The binder covered a largely nonpolar surface of the zinc-finger of transposase IS204/IS1001/IS1096/IS1165 from Bacillota, formed by the target's N-terminal segment, a central loop and helices farther along the chain. Nothing was measured in the laboratory: all structures were computed, and each effect was judged from a prediction of the interface.

Target sequence: MDYIRTDADGQLTLTQSTEFLMIPSCLFGFVNESTSTGLSVSGRTVIRFCGSLRTENENPVCGRCGAKMHVNNHPGITLRHLPFGSYLSNVSLTRNQYVCPGCGNTRMQYISFKAPGHMITTELHQYTCDLLACGTYTNKEVAELTGLGKNVIKAIDKERLQELYTTPDGKLTRPEKHAKFLGIDEFKLHNGHRYATHIIDMETGHIL

Starting design, a 76-residue minibinder: MTKEEIVKELEELVEKQPIPYRPFLGNMLHKLREAETKEEMILVLEVYIGFMEPGMKEVMEAAERILKELEEELRQ

The predicted pose of the binder on its target:
């Protein structure tokens, strides 16, 4: 019945019989080794999952010269992950840094669940994008829901909008059949049709 | 009830929930999909029901009904 315990410091902790139910199943290759709790600066409980990555490639090869690479270091990394009810969460792990003995080139072990350019999981990145795309939440509310700082949310939103309106080669795309003459305020009124007209409506010459 | 039926029913209810409930309820669905026995599904439902917020009432009621049905099936 008791799935959470309060420790001697008043911190919440999962019982061993139930912690496996809260370990994120979407973190491919992650092996949880310990789970703890703490508090954020705002007083929310943070669940901390600490572990390692399974080795996917035991024989990494240098992309420059083809030599077998060696493990040079095991730096730590912490990623913010999805909230669990009212709790925030993060994942801390070590990962291999590989070095080429021939040319000195280095590379880091791949983490399939890390969002590019952010210290967050891909799942938290997608959740943040969904909140932003929905249009009913302010950036402050998104920050409270995700536990992310305002600058990270602004960066994610900017990147999200750029991806919607650029081709892989960086050129702006013409809006499709759902493009409308829209102001910024109308950006959040369309169900999944999130074209910013001041960015897209280049054919008319309007910034709307 | 089969796992596929349980997951489909709960999935449909979760899709109607506000986005802020998605991480918690989505993880419940993942754990149900990974479960291999009725006993494991019962444990998942018991734990997640215990953490549900009042705004999740529709999902909670369905999960509680499914939990009862699974428990009855084990007794038979």
């Amino acid at each position: 019945m008791d799935y959470i315990r309060t420790d001697a410091d008043g911190q919440l902790t999962l019982t061993q019989s139930t912690e496996f139910l809260m370990i994120p199943s979407c973190l491919f290759g992650f092996v949880n080794e310990s789970t703890s709790t703490g508090l954020s600066v705002s007083g929310r409980t943070v669940i901390r999952f600490c572990g390692s990555l399974r080795t996917e490639n035991e024989n990494p090869v240098c992309g420059r010269c083809g030599a077998k690479m060696h493990v040079n270091n095991h730096p730590g990394i912490t990623l913010r992950h999805l909230p669990f009810g009212s709790y925030l969460s993060n994942v801390s792990l070590t990962r291999n840094q590989y070095v080429c003995p021939g040319c000195g080139n280095t590379r880091m072990q791949y983490i399939s669940f890390k969002a590019p350019g952010h210290m967050i999981t891909t799942e938290l990145h997608q959740y943040t994008c969904d909140l932003l795309a929905c249009g009913t939440y302010t950036n402050k509310e998104v920050a409270e829901l995700t536990g992310l700082g305002k600058n990270v949310i602004k960066a994610i939103d900017k990147e999200r909008l750029q991806e919607l309106y650029t081709t892989p080669d960086g050129k702006l795309t013409r809006p499709e059949k759902h493009a409308k003459f829209l102001g910024i305020d109308e950006f959040k009124l369309h169900n999944g049709h999130r074209y910013a007209t001041h960015i897209i409506d280049m054919e008319t010459g309007h910034i709307l | 009830m089969t796992k596929e039926e349980i997951v489909k029913e709960l999935e449909e209810l979760v899709e109607k929930q506000p986005i802020p409930y998605r991480p918690f309820l989505g993880n419940m669905l993942h754990k149900l999909r990974e479960a291999e026995t009725k006993e494991e599904m019962i444990l998942v439902l018991e734990v997640y029901i215990g953490f549900m917020e009042p705004g999740m009432k529709e999902v909670m009621e369905a999960a509680e009904r499914i939990l009862k049905e699974l428990e009855e099936e084990l007794r038979q």

The binder met this surface with its second and third helices. Each candidate was made from the current lead, initially the starting design, and compared with it.

Computationally, the binder carrying Ile19Thr/Pro20Trp bound far less favorably than the current lead. In helix 2, Ile19 had rested against target Tyr127, Asp130, Leu131 and Cys134, and Pro20 against target Leu131, Tyr137 and Leu145. The candidate could not be placed reliably. A smaller, polar threonine and a bulky tryptophan may both have fitted this mostly hydrophobic patch poorly.

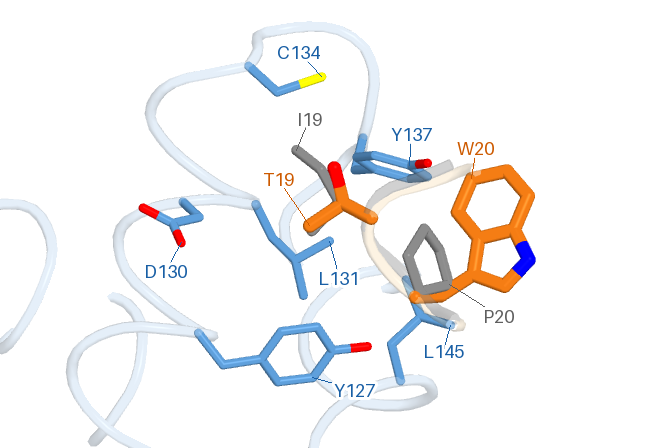
Ile19Thr/Pro20Trp overlaid on the earlier pose near target Tyr127, Leu131 and Tyr137, with old side chains gray, new ones orange and target residues blue. The close-ups each come from a single predicted structure, whose polar contacts are dashed; only those that persist from model to model count as bonds in the text.

The predicted affinity of the Phe24Glu/Phe51Lys variant came out far behind the current lead. Phe24, in helix 2, had contacted target Phe84 and Gly85, while Phe51, in helix 3, had contacted target Tyr3, Ile4, Phe84 and Tyr87. No credible binding arrangement emerged, plausibly because burying charges around target Phe84 would strip them of water without compensation.

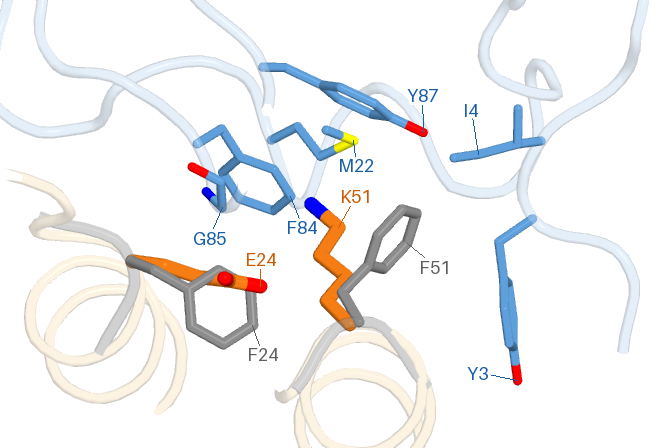
Phe24Glu/Phe51Lys overlaid on the earlier pose beside target Tyr3, Ile4, Phe84 and Tyr87.

Our calculations indicated that Gln17Met/Phe51Leu favored complex formation, and this candidate became the current lead. Binder position 17, in a loop, made no persistent target contact with either side chain. Leu51 kept target Ile4 and Phe84 but gave up Tyr3 and Tyr87, and binder His30 gained contact with target Cys26. A smaller hydrophobic residue may have seated helix 3 more comfortably, although neither substitution was tested alone.

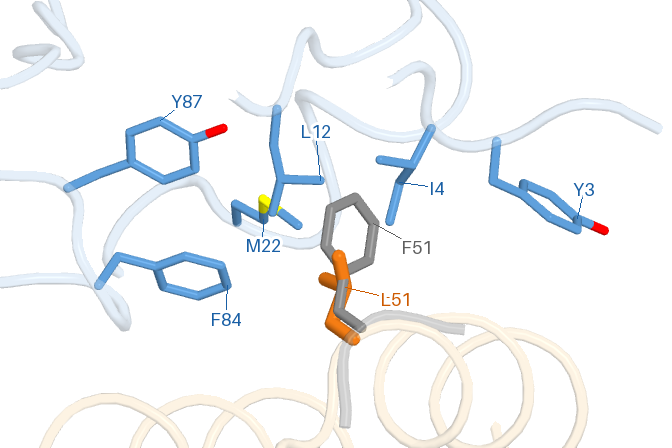
Phe51Leu among target Tyr3, Ile4, Phe84 and Tyr87.

Per the model, Tyr21His probably did not alter affinity. Neither tyrosine nor histidine at this helix 2 position engaged the target consistently, which fitted the neutral result. The substitution was not retained.

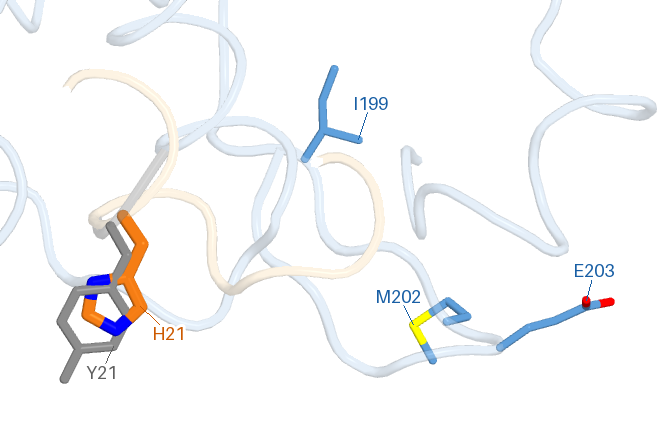
Tyr21His with target Ile199, Met202 and Glu203.

In the Ile19Glu/Lys31Val variant, the modelled interaction was greatly weakened. Lys31, in helix 2, had lain against target Leu21 and hydrogen-bonded to the backbone of target Ile23, a bond that valine's side chain cannot make. Glu19 would have brought a negative charge near target Asp130 and Leu131, where isoleucine had packed. Either could explain why no dependable pose was found.

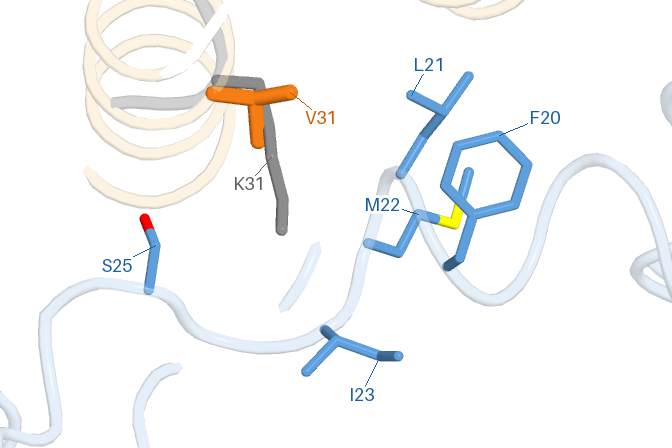
Lys31Val overlaid on the earlier pose near target Phe20, Leu21 and Ile23.

The binder carrying Ile19Val/Val47Arg was computed to bind less favorably than the current lead. Val19 preserved the isoleucine's contacts. In helix 3, Val47 had nestled among target Tyr3, Thr18 and Leu21, whereas Arg47 kept only Leu21. The binder shifted, and its Tyr48 and Leu51 lost target Phe84 and Ile4, respectively. This suggested that the long, charged arginine was the poorer fit, without excluding a cost from the shorter Val19.

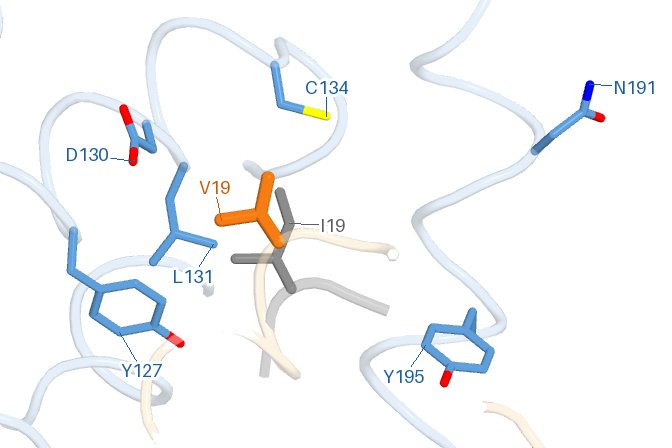
Ile19Val against target Tyr127, Asp130, Leu131 and Cys134.

Set against the current lead, the predicted affinity of Tyr21Asn/Gly50Ala came out ahead, and both substitutions were carried forward. Binder position 21 still had no lasting contact. In helix 3, Ala50 reached target Ile4, which glycine had not. Binder Glu46 also gained packing on target Tyr3, while binder Leu43 lost target Leu21. Alanine's methyl group and greater helix propensity offered a plausible explanation, but a contribution from Asn21 could not be ruled out.

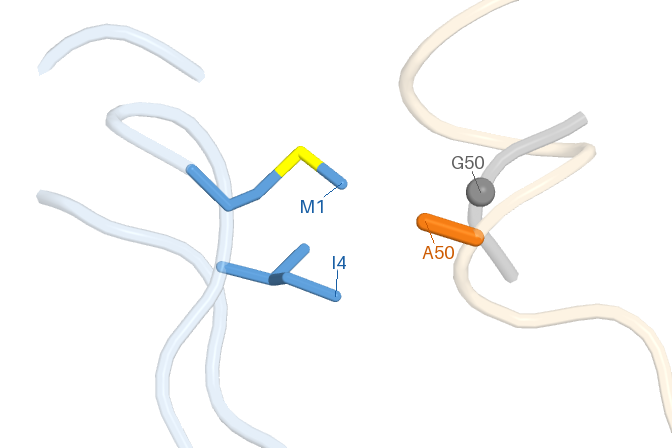
Gly50Ala beside target Met1 and Ile4.

The calculations indicated that Lys31Arg disfavored complex formation. Arginine kept the lysine's packing on target Leu21 and its hydrogen bonds to the backbone of target Phe20 and Ile23, and added bonds to the Leu21 backbone and to Ser25. Binder Ala50, however, lost target Ile4. The local contacts did not explain the decline; additional hydrogen bonds were evidently no guarantee of improvement.

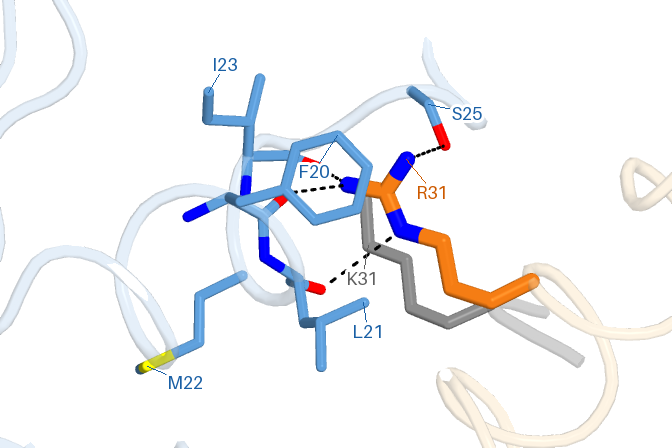
Lys31Arg near target Phe20, Leu21, Ile23 and Ser25.

According to the model, Ile19Met probably lowered affinity. Methionine retained target Asp130, Leu131 and Cys134 but missed Tyr127. Binder Pro20 lost target Leu131 and binder Lys31 its bond to the target Phe20 backbone, although new contacts formed with target Leu21 and Ser86. Hydrophobicity alone thus seemed insufficient at position 19, where branched isoleucine may have filled the site better than a flexible chain.

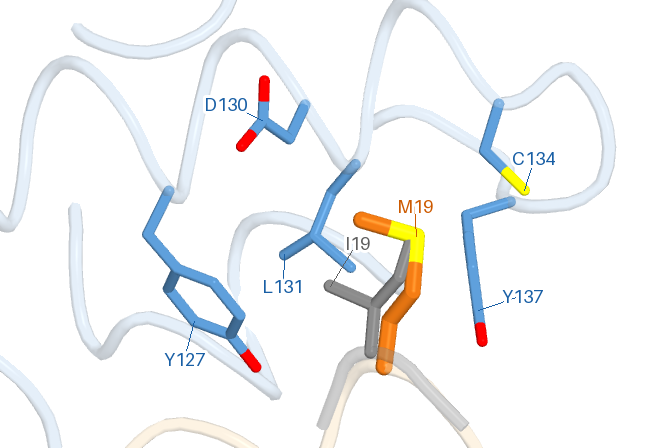
Ile19Met near target Tyr127, Asp130, Leu131 and Cys134.

In the Glu34Gly variant, the predicted interaction was weakened. Glu34, in helix 2, had hydrogen-bonded to target Ser25, whereas glycine made no stable contact. Binder Lys31 picked up a bond to that serine, but binder Leu43 and Glu46 lost their packing on target Tyr3, and Ala50 on target Ile4. Glycine may have loosened the helix as well as removing a polar anchor.

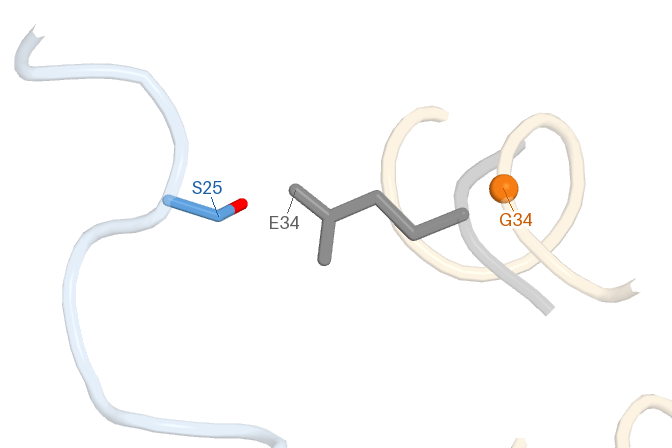
Glu34Gly opposite target Ser25.

Computationally, the binder carrying Pro23Val/Lys31Glu bound much less favorably than the current lead. Pro23, in helix 2, had packed against target Leu82, Pro83 and Tyr127; valine exchanged Pro83 for Tyr195 as the binder moved. Glu31 still touched target Leu21 but lost both backbone hydrogen bonds, as expected when a carboxylate replaces a donor facing carbonyl oxygens. Binder Glu34 and Tyr48 also lost their bonds to target Ser25 and Leu21. The cost could not be divided between the substitutions.

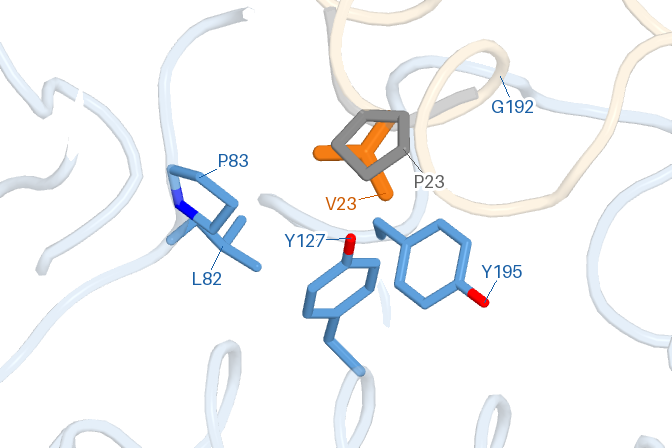
Pro23Val near target Leu82, Pro83, Tyr127 and Tyr195, with the old binder overlaid on the new pose.

The computed affinity of the Val47Arg/Leu51Glu variant fell far behind the current lead, and its placement was uncertain. Val47 had contacted target Tyr3, Thr18 and Leu21, and Leu51 target Ile4, Leu12, Leu14 and Phe84. Two charges on this hydrophobic face of helix 3 were probably too costly to bury, echoing the earlier candidate containing Lys51.

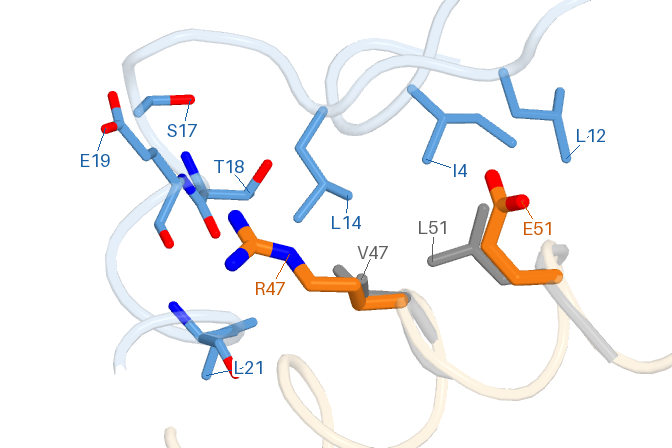
Val47Arg/Leu51Glu overlaid on the earlier pose among target Ile4, Leu12, Leu14, Thr18 and Leu21.

Our calculations indicated that Pro23Leu/Glu46Ala disfavored complex formation. Leu23 kept the proline's partners and added target Tyr195. In helix 3, Ala46 still packed on target Tyr3 but could not reproduce the glutamate's hydrogen bond to it. The binder shifted, separating its Glu34 from target Ser25 and its Ala50 from target Ile4. Both replacements of Pro23 had now coincided with movement, hinting that its compact ring helped set the pose, though neither was tested alone.

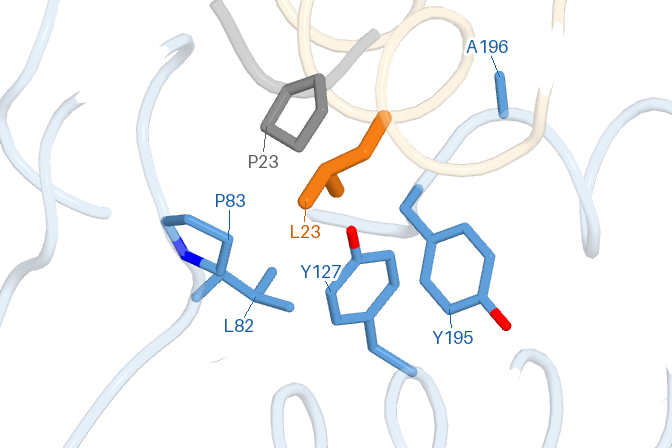
Pro23Leu near target Leu82, Pro83, Tyr127 and Tyr195.

Per the model, Pro20Tyr/Val47Thr probably lowered affinity sharply. Tyr20 retained target Leu145 but lost Leu131 and Tyr137, while Thr47 kept target Tyr3 and Leu21 but lost Thr18. The pose changed, and binder Leu43, Glu46 and Ala50 lost their packing on target Tyr3 or Ile4. The aromatic ring may have been too large, as suspected for Trp20, and threonine put a hydroxyl where valine had offered a methyl group.

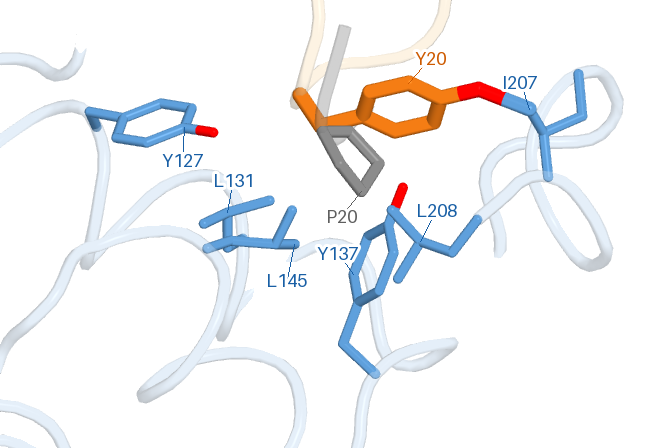
Pro20Tyr near target Leu131, Tyr137 and Leu145.

In the Ala50Met variant, the modelled interaction was strengthened, making it the current lead. Methionine maintained the alanine's contact with target Ile4 and extended to Tyr3, while binder Lys31 gained a hydrogen bond to target Ser25. The longer side chain probably covered more nonpolar surface at the target's N-terminus, and here the gain could be assigned to a single substitution.

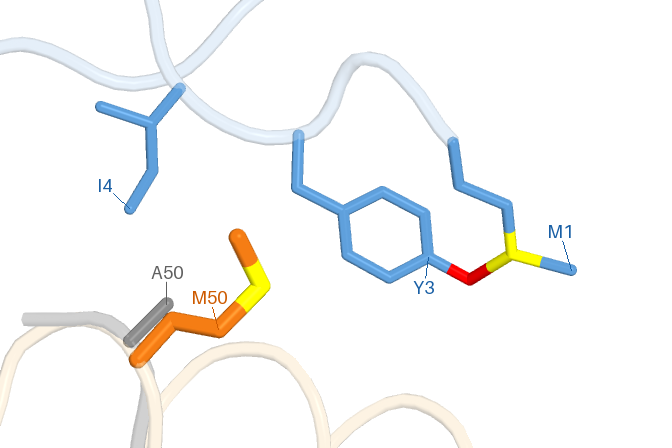
Ala50Met beside target Met1, Tyr3 and Ile4.

The binder carrying Glu46Val/Val47Leu was predicted to bind far less favorably than the current lead. Val46 lost both the hydrogen bond and the packing with target Tyr3, and Leu47 kept target Leu21 but neither Tyr3 nor Thr18. As the binder shifted, its Leu43 also left target Tyr3 and its Leu51 left target Ile4. Loss of the polar anchor, crowding by leucine, or both may have dislodged helix 3.

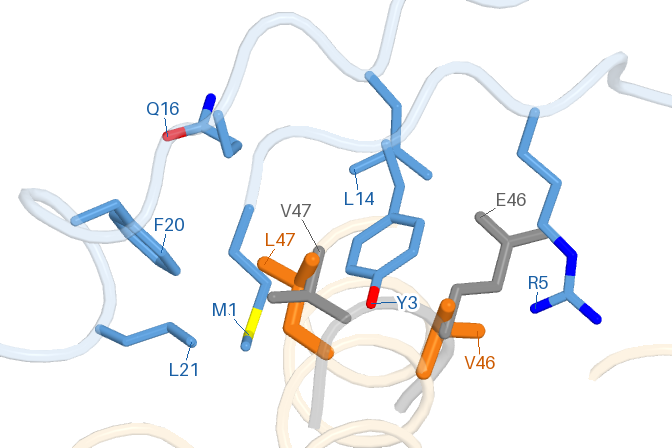
Glu46Val/Val47Leu near target Tyr3, Phe20 and Leu21.

The predicted affinity of the Tyr48Phe variant came out far behind the current lead. In helix 3, phenylalanine still packed against target Phe84 but lacked the hydroxyl that had bonded to the backbone of target Leu21. Binder His30 and Lys31 also lost target Ser25, and binder Leu43 lost target Phe20. So large an effect from one hydroxyl suggested that its bond held the neighboring contacts in register.

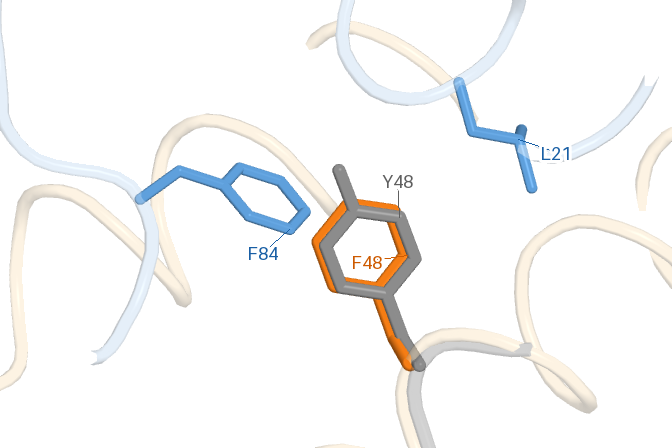
Tyr48Phe with target Leu21 and Phe84.

The best design overall was the Ala50Met candidate, which differed from the start by Gln17Met/Tyr21Asn/Gly50Met/Phe51Leu. It had a confidently modelled interface and was predicted to bind far better than the starting design.

Final design: MTKEEIVKELEELVEKMPIPNRPFLGNMLHKLREAETKEEMILVLEVYIMLMEPGMKEVMEAAERILKELEEELRQ

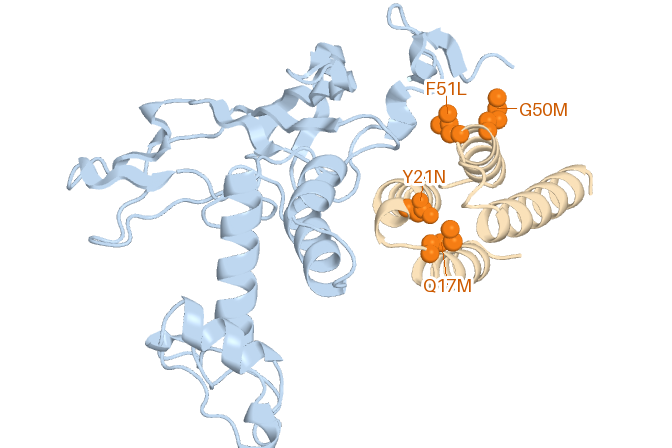
The final complex, with the target pale blue, the binder pale orange and side chains that differ from the start as orange spheres.

Taken together, the predictions favored closely fitted hydrophobic side chains on both binder helices. Helix 2 presented branched Ile19 and compact Pro20 to the patch around target Leu131, with Pro23 and Phe24 on the loop spanning target Leu82 to Phe84. Helix 3 presented small Val47 to target Tyr3, Thr18 and Leu21, longer Met50 to target Tyr3 and Ile4, and aliphatic Leu51 to target Ile4, Leu14 and Phe84. The preferred polar anchors were binder Tyr48 and Lys31, bonding to the target backbone between Phe20 and Ile23, and binder Glu34 and Glu46, bonding to target Ser25 and Tyr3. The predictions argued against removing these anchors, placing arginine at binder position 31 or methionine at 19, introducing charges at 19, 24, 47 or 51, and enlarging 20, 23 or 47, although the evidence on charge and enlargement came only from paired substitutions.